Scientist: Our target is proteasome assembly chaperone 3 from Hymenoptera, or possibly one domain of it. The site is a set of strands and their neighbouring loops, and the binder is a nanobody.

Target sequence: MPKSTYNCGILVNGNHTDIVLKIYSNRLFLIVTQFEKLGSLVTVNRGSPINQFDSDIYTAQTIFGNDSEKIHAAARYIAESIKIDRPLLISIALKDYELLTVKKIVAAIKKVKEN

Starting nanobody: EVQLLESGGGEVQPGGSLRLSCAASGFNFDFLILSWYRQAPGKQREWVSTIVFGGRSNYAESVKGRFTISRDNAKNTLYLQMSSLRAEDTAVYYCATLDLGVENSPLGGFDYWGQGTLVTVKP

The two are predicted to dock like this:
């Protein structure tokens, strides 16, 4: 059962951003941080917990940290944009959660997988 | 058989220090997300701190600057160094783990919990 780890450090709007992606058989673990600390930890699942027929709906749930809709929206957007095929566990700490910032994060994640 | 065993609790005066330990056995330590939680009598369990592989960590706002989480991978042990203790830090402290190597891990929580160690900060 292969496990893959991908890492990169980039600048996003002038801020150093560390991205770590670990692929496990049952989930993806993703760290995206512009700080030297672990961000909020959020799970994102495709589909509602009750209705598997709505596969295009992403549900976010905070395990710890800031339980804000902007973080949930960013986590759901990332999950949808990278087309997760298993549940996503994401630790995210950004200086801002603007859509353009999150789009740059997605582009970086996609590039790190291609290498 | 997996086990988490906390130790190091006790009574201290306000402003004092304690170091909690959590020995983890039966795990692949490289696959663990490790946390401390605490529960005061009659209150809900609250998150204190988490550390992941690679050493990145975070803290609840109420303990930032006073508590330090660390891990010793050679000893399979999680630590919580507590300083500047206050009466409101009185609680049973639990270590908890999310094991990323387990195929049936729950998506929304920590899988394994220790039995806890009591910290009492005298008024």
């Amino acid at each position: 059962m292969p496990k893959s780890t991908y890492n990169c450090g980039i600048l996003v709007n002038g801020n150093h951003t560390d991205i770590v992606l670990k692929i496990y058989s049952n989930r993806l673990f993703l760290i995206v941080t512009q700080f030297e600390k672990l961000g909020s930890l959020v799970t994102v699942n495709r589909g509602s917990p009750i209705n598997q027929f709505d596969s295009d709906i992403y549900t976010a749930q905070t395990i710890f940290g800031n339980d804000s809709e902007k973080i949930h929206a960013a986590a759901r957007y990332i999950a949808e944009s990278i087309k997760i095929d298993r549940p996503l566990l994401i630790s995210i700490a950004l200086k801002d959660y603007e859509l353009l910032t999150v789009k740059k994060i997605v582009a970086a994640i996609k590039k790190v997988k291609e290498n | 058989e997996v086990q988490l065993l906390e130790s190091g609790g006790g009574e201290v005066q306000p402003g004092g220090s304690l170091r909690l330990s959590c020995a983890a056995s039966g795990f692949n330590f490289d696959f663990l997300i490790l946390s401390w939680y605490r529960q005061a009598p009659g209150k809900q369990r609250e998150w204190v701190s988490t550390i992941v592989f690679g050493g990145r960590s975070n803290y609840a706002e109420s303990v930032k600057g006073r508590f330090t989480i660390s891990r010793d991978n050679a000893k399979n042990t999680l630590y919580l160094q507590m300083s500047s203790l206050r009466a409101e830090d009185t609680a049973v402290y639990y270590c908890a783990t999310l094991d990323l190597g387990v195929e049936n891990s729950p998506l929304g929580g920590f899988d394994y919990w220790g039995q806890g160690t009591l910290v009492t900060v005298k008024p």

Colleague: The structures and binding changes are all computed predictions rather than observations. Numbering runs sequentially along each chain, not by an antibody scheme. Each design is made from the current lead and compared with it.

Scientist: Is the effect of F31→D, in CDR1, on affinity positive, negative, or null?

Colleague: Positive, with a large predicted gain, so it becomes the current lead. F31 rests against target K3. D31 instead hydrogen-bonds to the target's M1 backbone and to Y24, which it also lies against. These polar contacts probably outweigh losing both the K3 contact and one between binder R56 and target T33.

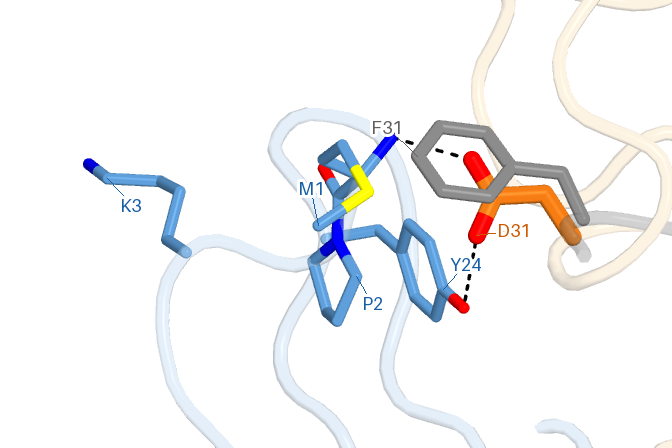
F31→D, with the old side chain gray, the new one orange, and target M1, P2, K3 and Y24 blue. Here and below, any dashes link polar atoms that lie close in one sampled model; a bond that most other predictions lack is treated as absent in the text.

Scientist: Weaker or stronger: the binder with I33→V, also in CDR1?

Colleague: Neither, by prediction, so I33 stays. Isoleucine sits against target F29, while the shorter valine only grazes F29, L41 and L89. The position seems to tolerate losing a carbon.

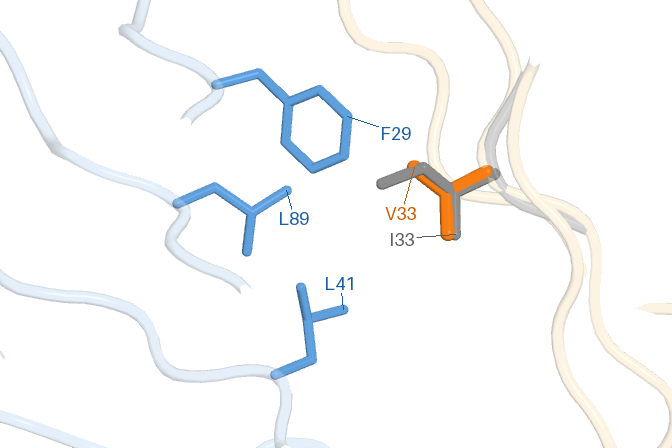
I33→V with target F29, L41 and L89.

Scientist: Does the L98→I variant, in CDR3, lose affinity for the target?

Colleague: No, it gains predicted affinity and becomes the current lead. Both side chains meet target L89, so the contacts don't explain the gain. Isoleucine's branching near the backbone may suit the local shape.

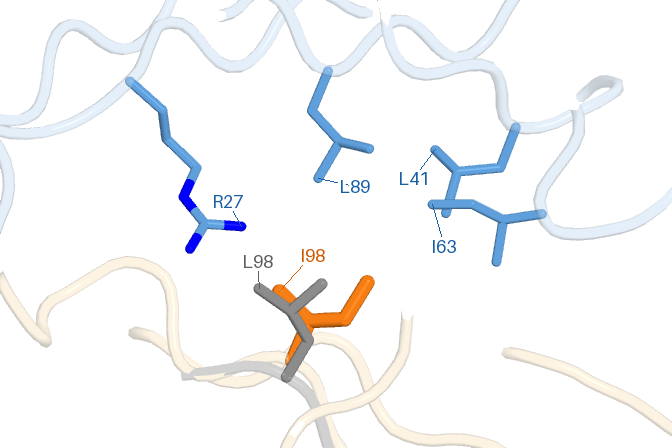
L98→I with target R27, L41, I63 and L89.

Scientist: What's the verdict on L100→K in CDR3?

Colleague: Unfavourable, with far weaker binding expected. L100 nestles against target Y24, R27 and F29, whereas the lysine design cannot be placed reliably. A positive charge probably fits poorly between aromatic rings and an arginine. Leucine stays.

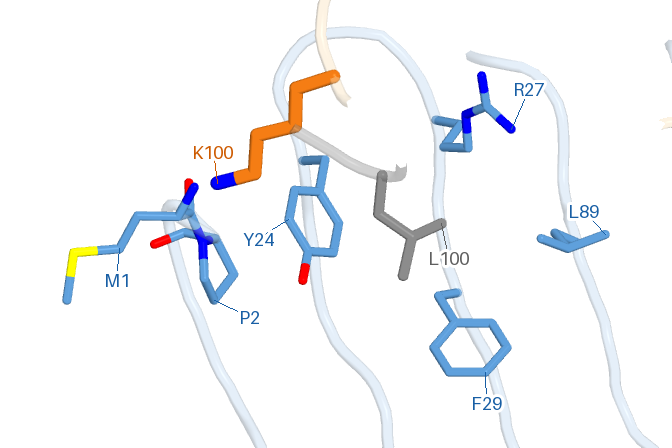
L100→K laid onto the earlier design's pose, with target Y24, R27, F29 and L89.

Scientist: Is the interaction with the target likely to be reinforced by N58→Y in CDR2?

Colleague: No, it is predicted to be badly undermined, so N58 remains. Asparagine touches target L38 and hydrogen-bonds to its backbone. The variant's binding arrangement is uncertain, but a bulky ring plausibly cannot reproduce that close polar fit.

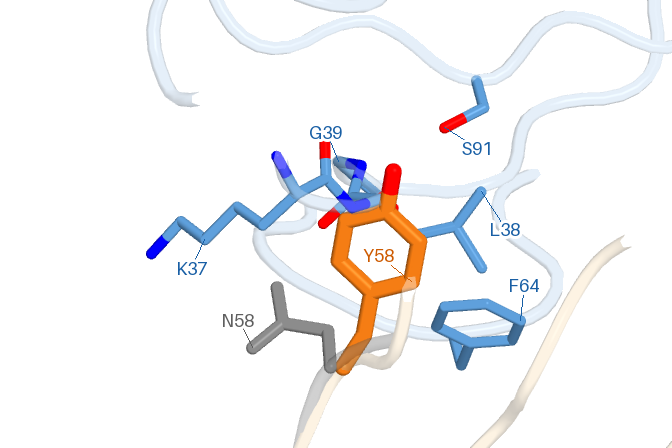
N58→Y laid onto the earlier design's pose, with target K37, L38, G39 and F64.

Scientist: Next door, is the effect of S57→Y positive, negative, or null?

Colleague: Essentially null in the prediction, and serine stays. Either residue bonds through its backbone to the backbone of target L38, which may be why the side chain matters little.

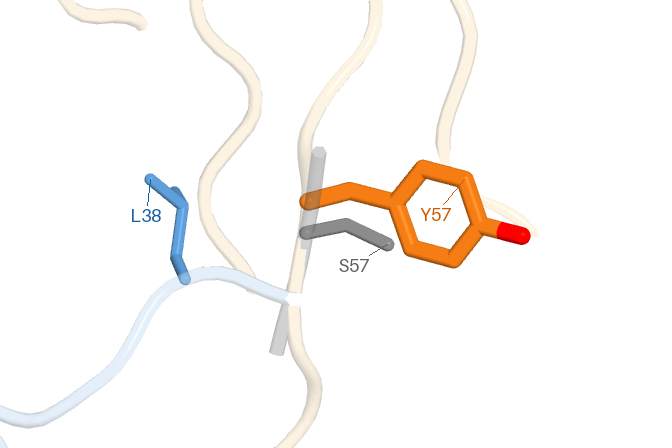
S57→Y with target L38.

Scientist: Weaker or stronger: the binder with L100→V in CDR3?

Colleague: Much weaker, as modelled, so the swap is dropped. Valine keeps target Y24 and R27 but no longer reaches F29. New contacts from binder I33 to target L41 and binder I98 to target I63 don't compensate. Together with the lysine result, this suggests the position needs both nonpolar character and reach.

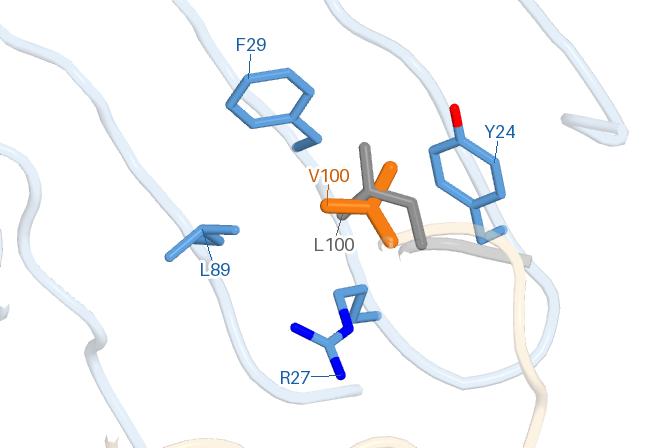
L100→V with target Y24, R27, F29 and L89.

Scientist: Does the T50→D variant, in CDR2, lose affinity?

Colleague: Yes, a great deal of predicted affinity is lost, and T50 stays. Threonine lies against target L38 and F64, while aspartate yields no dependable model of the complex. Burying a charge against those oily side chains would probably strip away its water without supplying a partner.

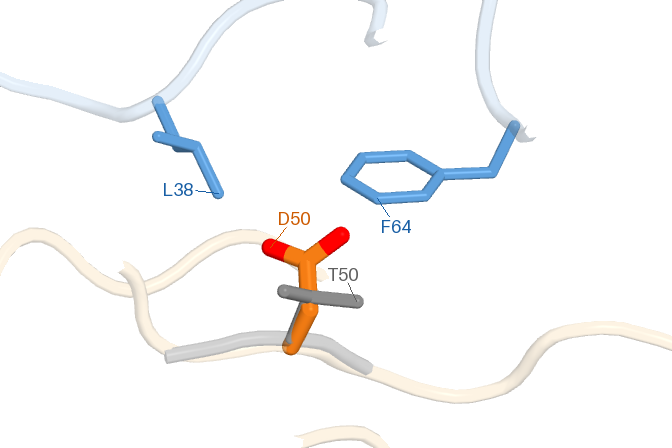
T50→D laid onto the earlier design's pose, with target L38 and F64.

Scientist: What's the verdict on F110→Y in CDR3?

Colleague: Favourable: computed binding improves, making this the current lead. Phenylalanine contacts target I63 and F64, and tyrosine keeps only I63, while binder S105 gains a hydrogen bond to target N26. The added hydroxyl may shift the loop, but the contacts don't settle the cause.

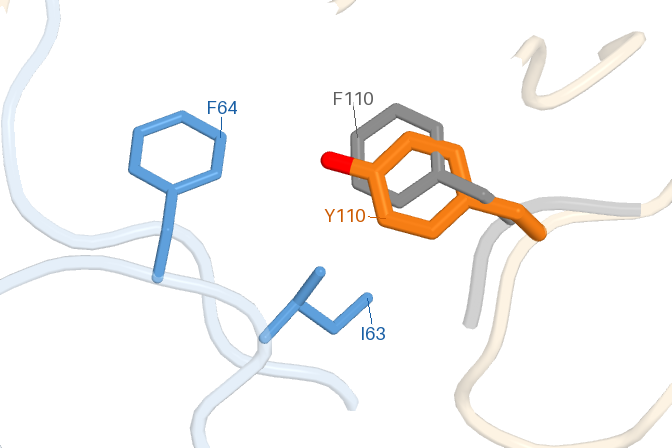
F110→Y with target I63 and F64.

Scientist: Is the interaction likely to be reinforced by P106→S in CDR3?

Colleague: No, the prediction leaves it about as is, so proline stays. P106 only brushes target R27, whereas serine makes a backbone hydrogen bond to it. Losing proline's rigidity might offset that bond.

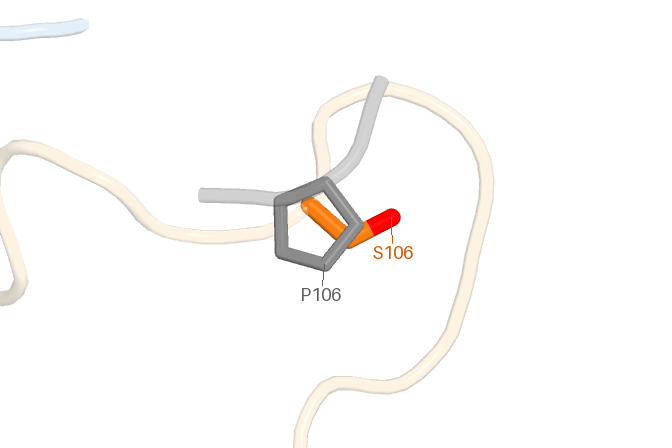
P106→S, with no target residue close enough to draw.

Scientist: Is the effect of the neighbouring S105→Q positive, negative, or null?

Colleague: About null for predicted affinity, and the current lead stands. Serine hydrogen-bonds to target N26 and R27, while the longer glutamine hardly meets either. Those bonds apparently add little, perhaps because water can replace them.

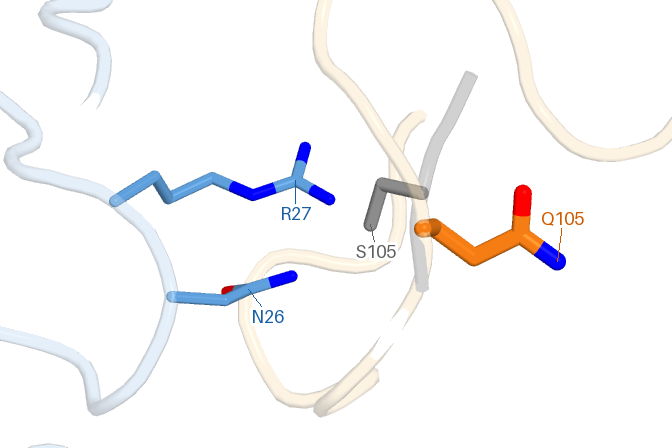
S105→Q with target N26 and R27.

Scientist: Weaker or stronger: the binder with T50→V in CDR2?

Colleague: Weaker, by prediction, so threonine is kept. Both residues touch target L38 and F64, so the contacts alone don't explain it. Valine trades threonine's hydroxyl for a methyl. Since aspartate also fares poorly, a small, polar but uncharged side chain seems to suit this spot.

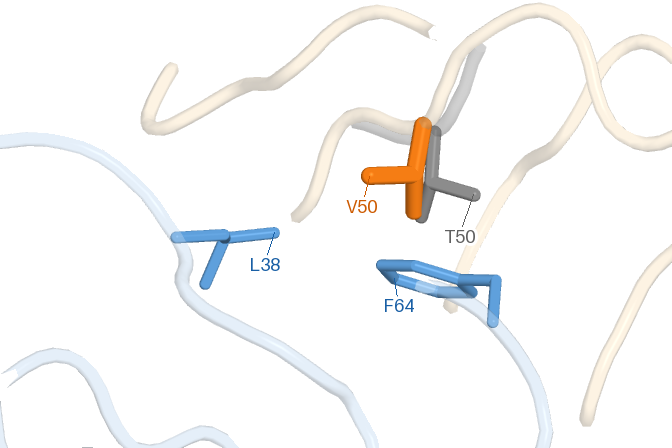
T50→V with target L38 and F64.

Scientist: Does the G101→S variant, in CDR3, lose affinity?

Colleague: No, modelled affinity is roughly preserved, and glycine stays. Serine settles against target Y24, which glycine only skims, but binder S105 loses its hydrogen bond to target N26. Both changes may simply be minor.

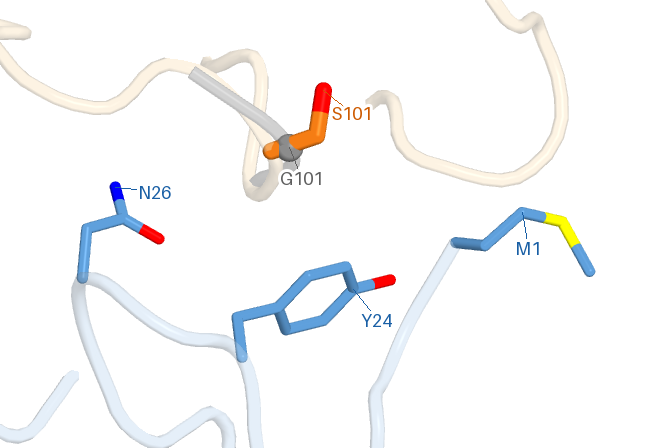
G101→S with target M1, Y24 and N26.

Scientist: What's the verdict on V102→D in the same loop?

Colleague: Favourable: predicted binding improves, and this becomes the current lead. Both residues make a backbone hydrogen bond to target N26. Elsewhere, binder L107 gains contact with target R27, and binder S105 loses its bond to N26. The negative charge may suit the region around R27, though no salt bridge appears.

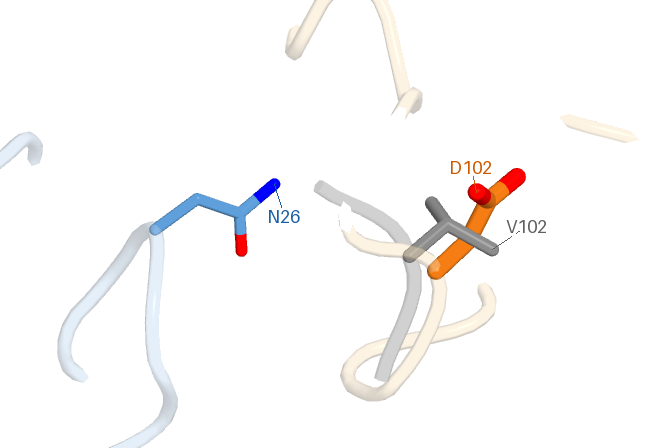
V102→D with target N26.

Scientist: Is the interaction likely to be reinforced by Y110→A in CDR3?

Colleague: No, it is expected to be undermined, so Y110 stays. Tyrosine leans on target I63, whereas alanine makes no lasting contact with the target. The ring probably supplies useful packing surface.

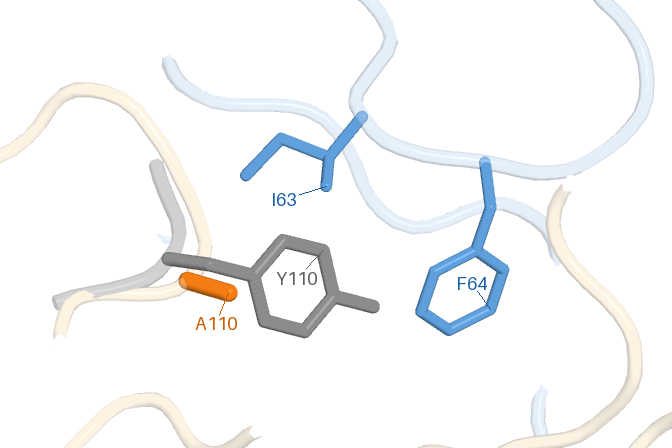
Y110→A with target I63 and F64.

Scientist: Is the effect of D31→V, in CDR1, positive, negative, or null?

Colleague: Negative for predicted affinity, so aspartate is retained. Valine still touches target Y24 but loses the hydrogen bonds to it and to the M1 backbone. With phenylalanine also trailing aspartate, polar bonding seems to matter more here than nonpolar bulk.

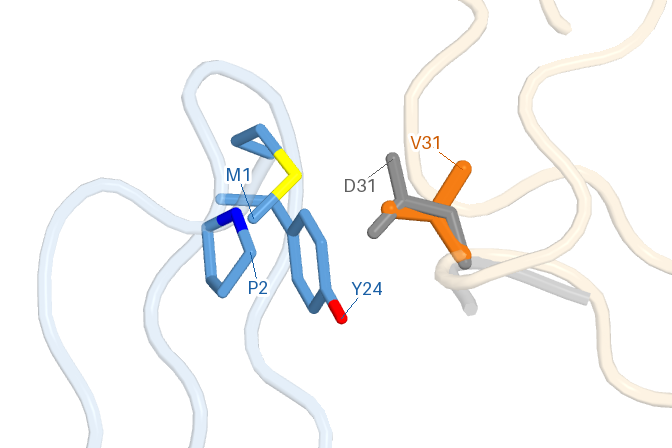
D31→V with target M1, P2 and Y24.

Scientist: Which design ranks best overall?

Colleague: The one carrying F31→D + L98→I + V102→D + F110→Y. It is predicted to bind far better than the start, and its interface is modelled with confidence.

Its sequence: EVQLLESGGGEVQPGGSLRLSCAASGFNFDDLILSWYRQAPGKQREWVSTIVFGGRSNYAESVKGRFTISRDNAKNTLYLQMSSLRAEDTAVYYCATIDLGDENSPLGGYDYWGQGTLVTVKP

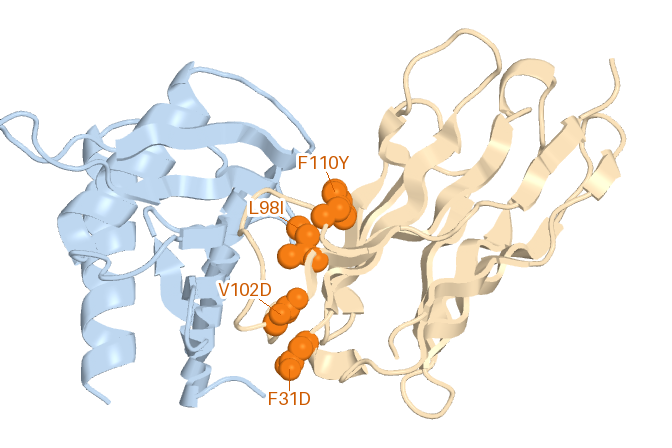
The whole final complex, with the target pale blue, the binder pale orange, and side chains that differ from the start as orange spheres.

Scientist: So what does this target want from a binder?

Colleague: The predictions favour nonpolar packing on the strands, edged by well-placed polar groups. In CDR3, that means leucine at 100 to span target Y24, R27 and F29, isoleucine at 98 against target L89, and an aromatic ring at 110, preferably tyrosine, against target I63.

Among polar residues, they favour aspartate at binder 31 for target M1 and Y24, asparagine at 58 for the target's L38 backbone, and threonine at 50 beside target L38 and F64. Aspartate is also preferred to valine at 102, for less certain reasons. Binder positions 33, 57, 101, 105 and 106 each tolerate the one alternative tried, so gaining or losing a contact need not change the ranking.

Above all, the predictions argue against lysine or a shortened side chain at 100, a negative charge at 50, and a bulky ring at 58. Losing the hydroxyl at 50, the ring at 110 or the hydrogen bonds at 31 carries a smaller but clear predicted cost.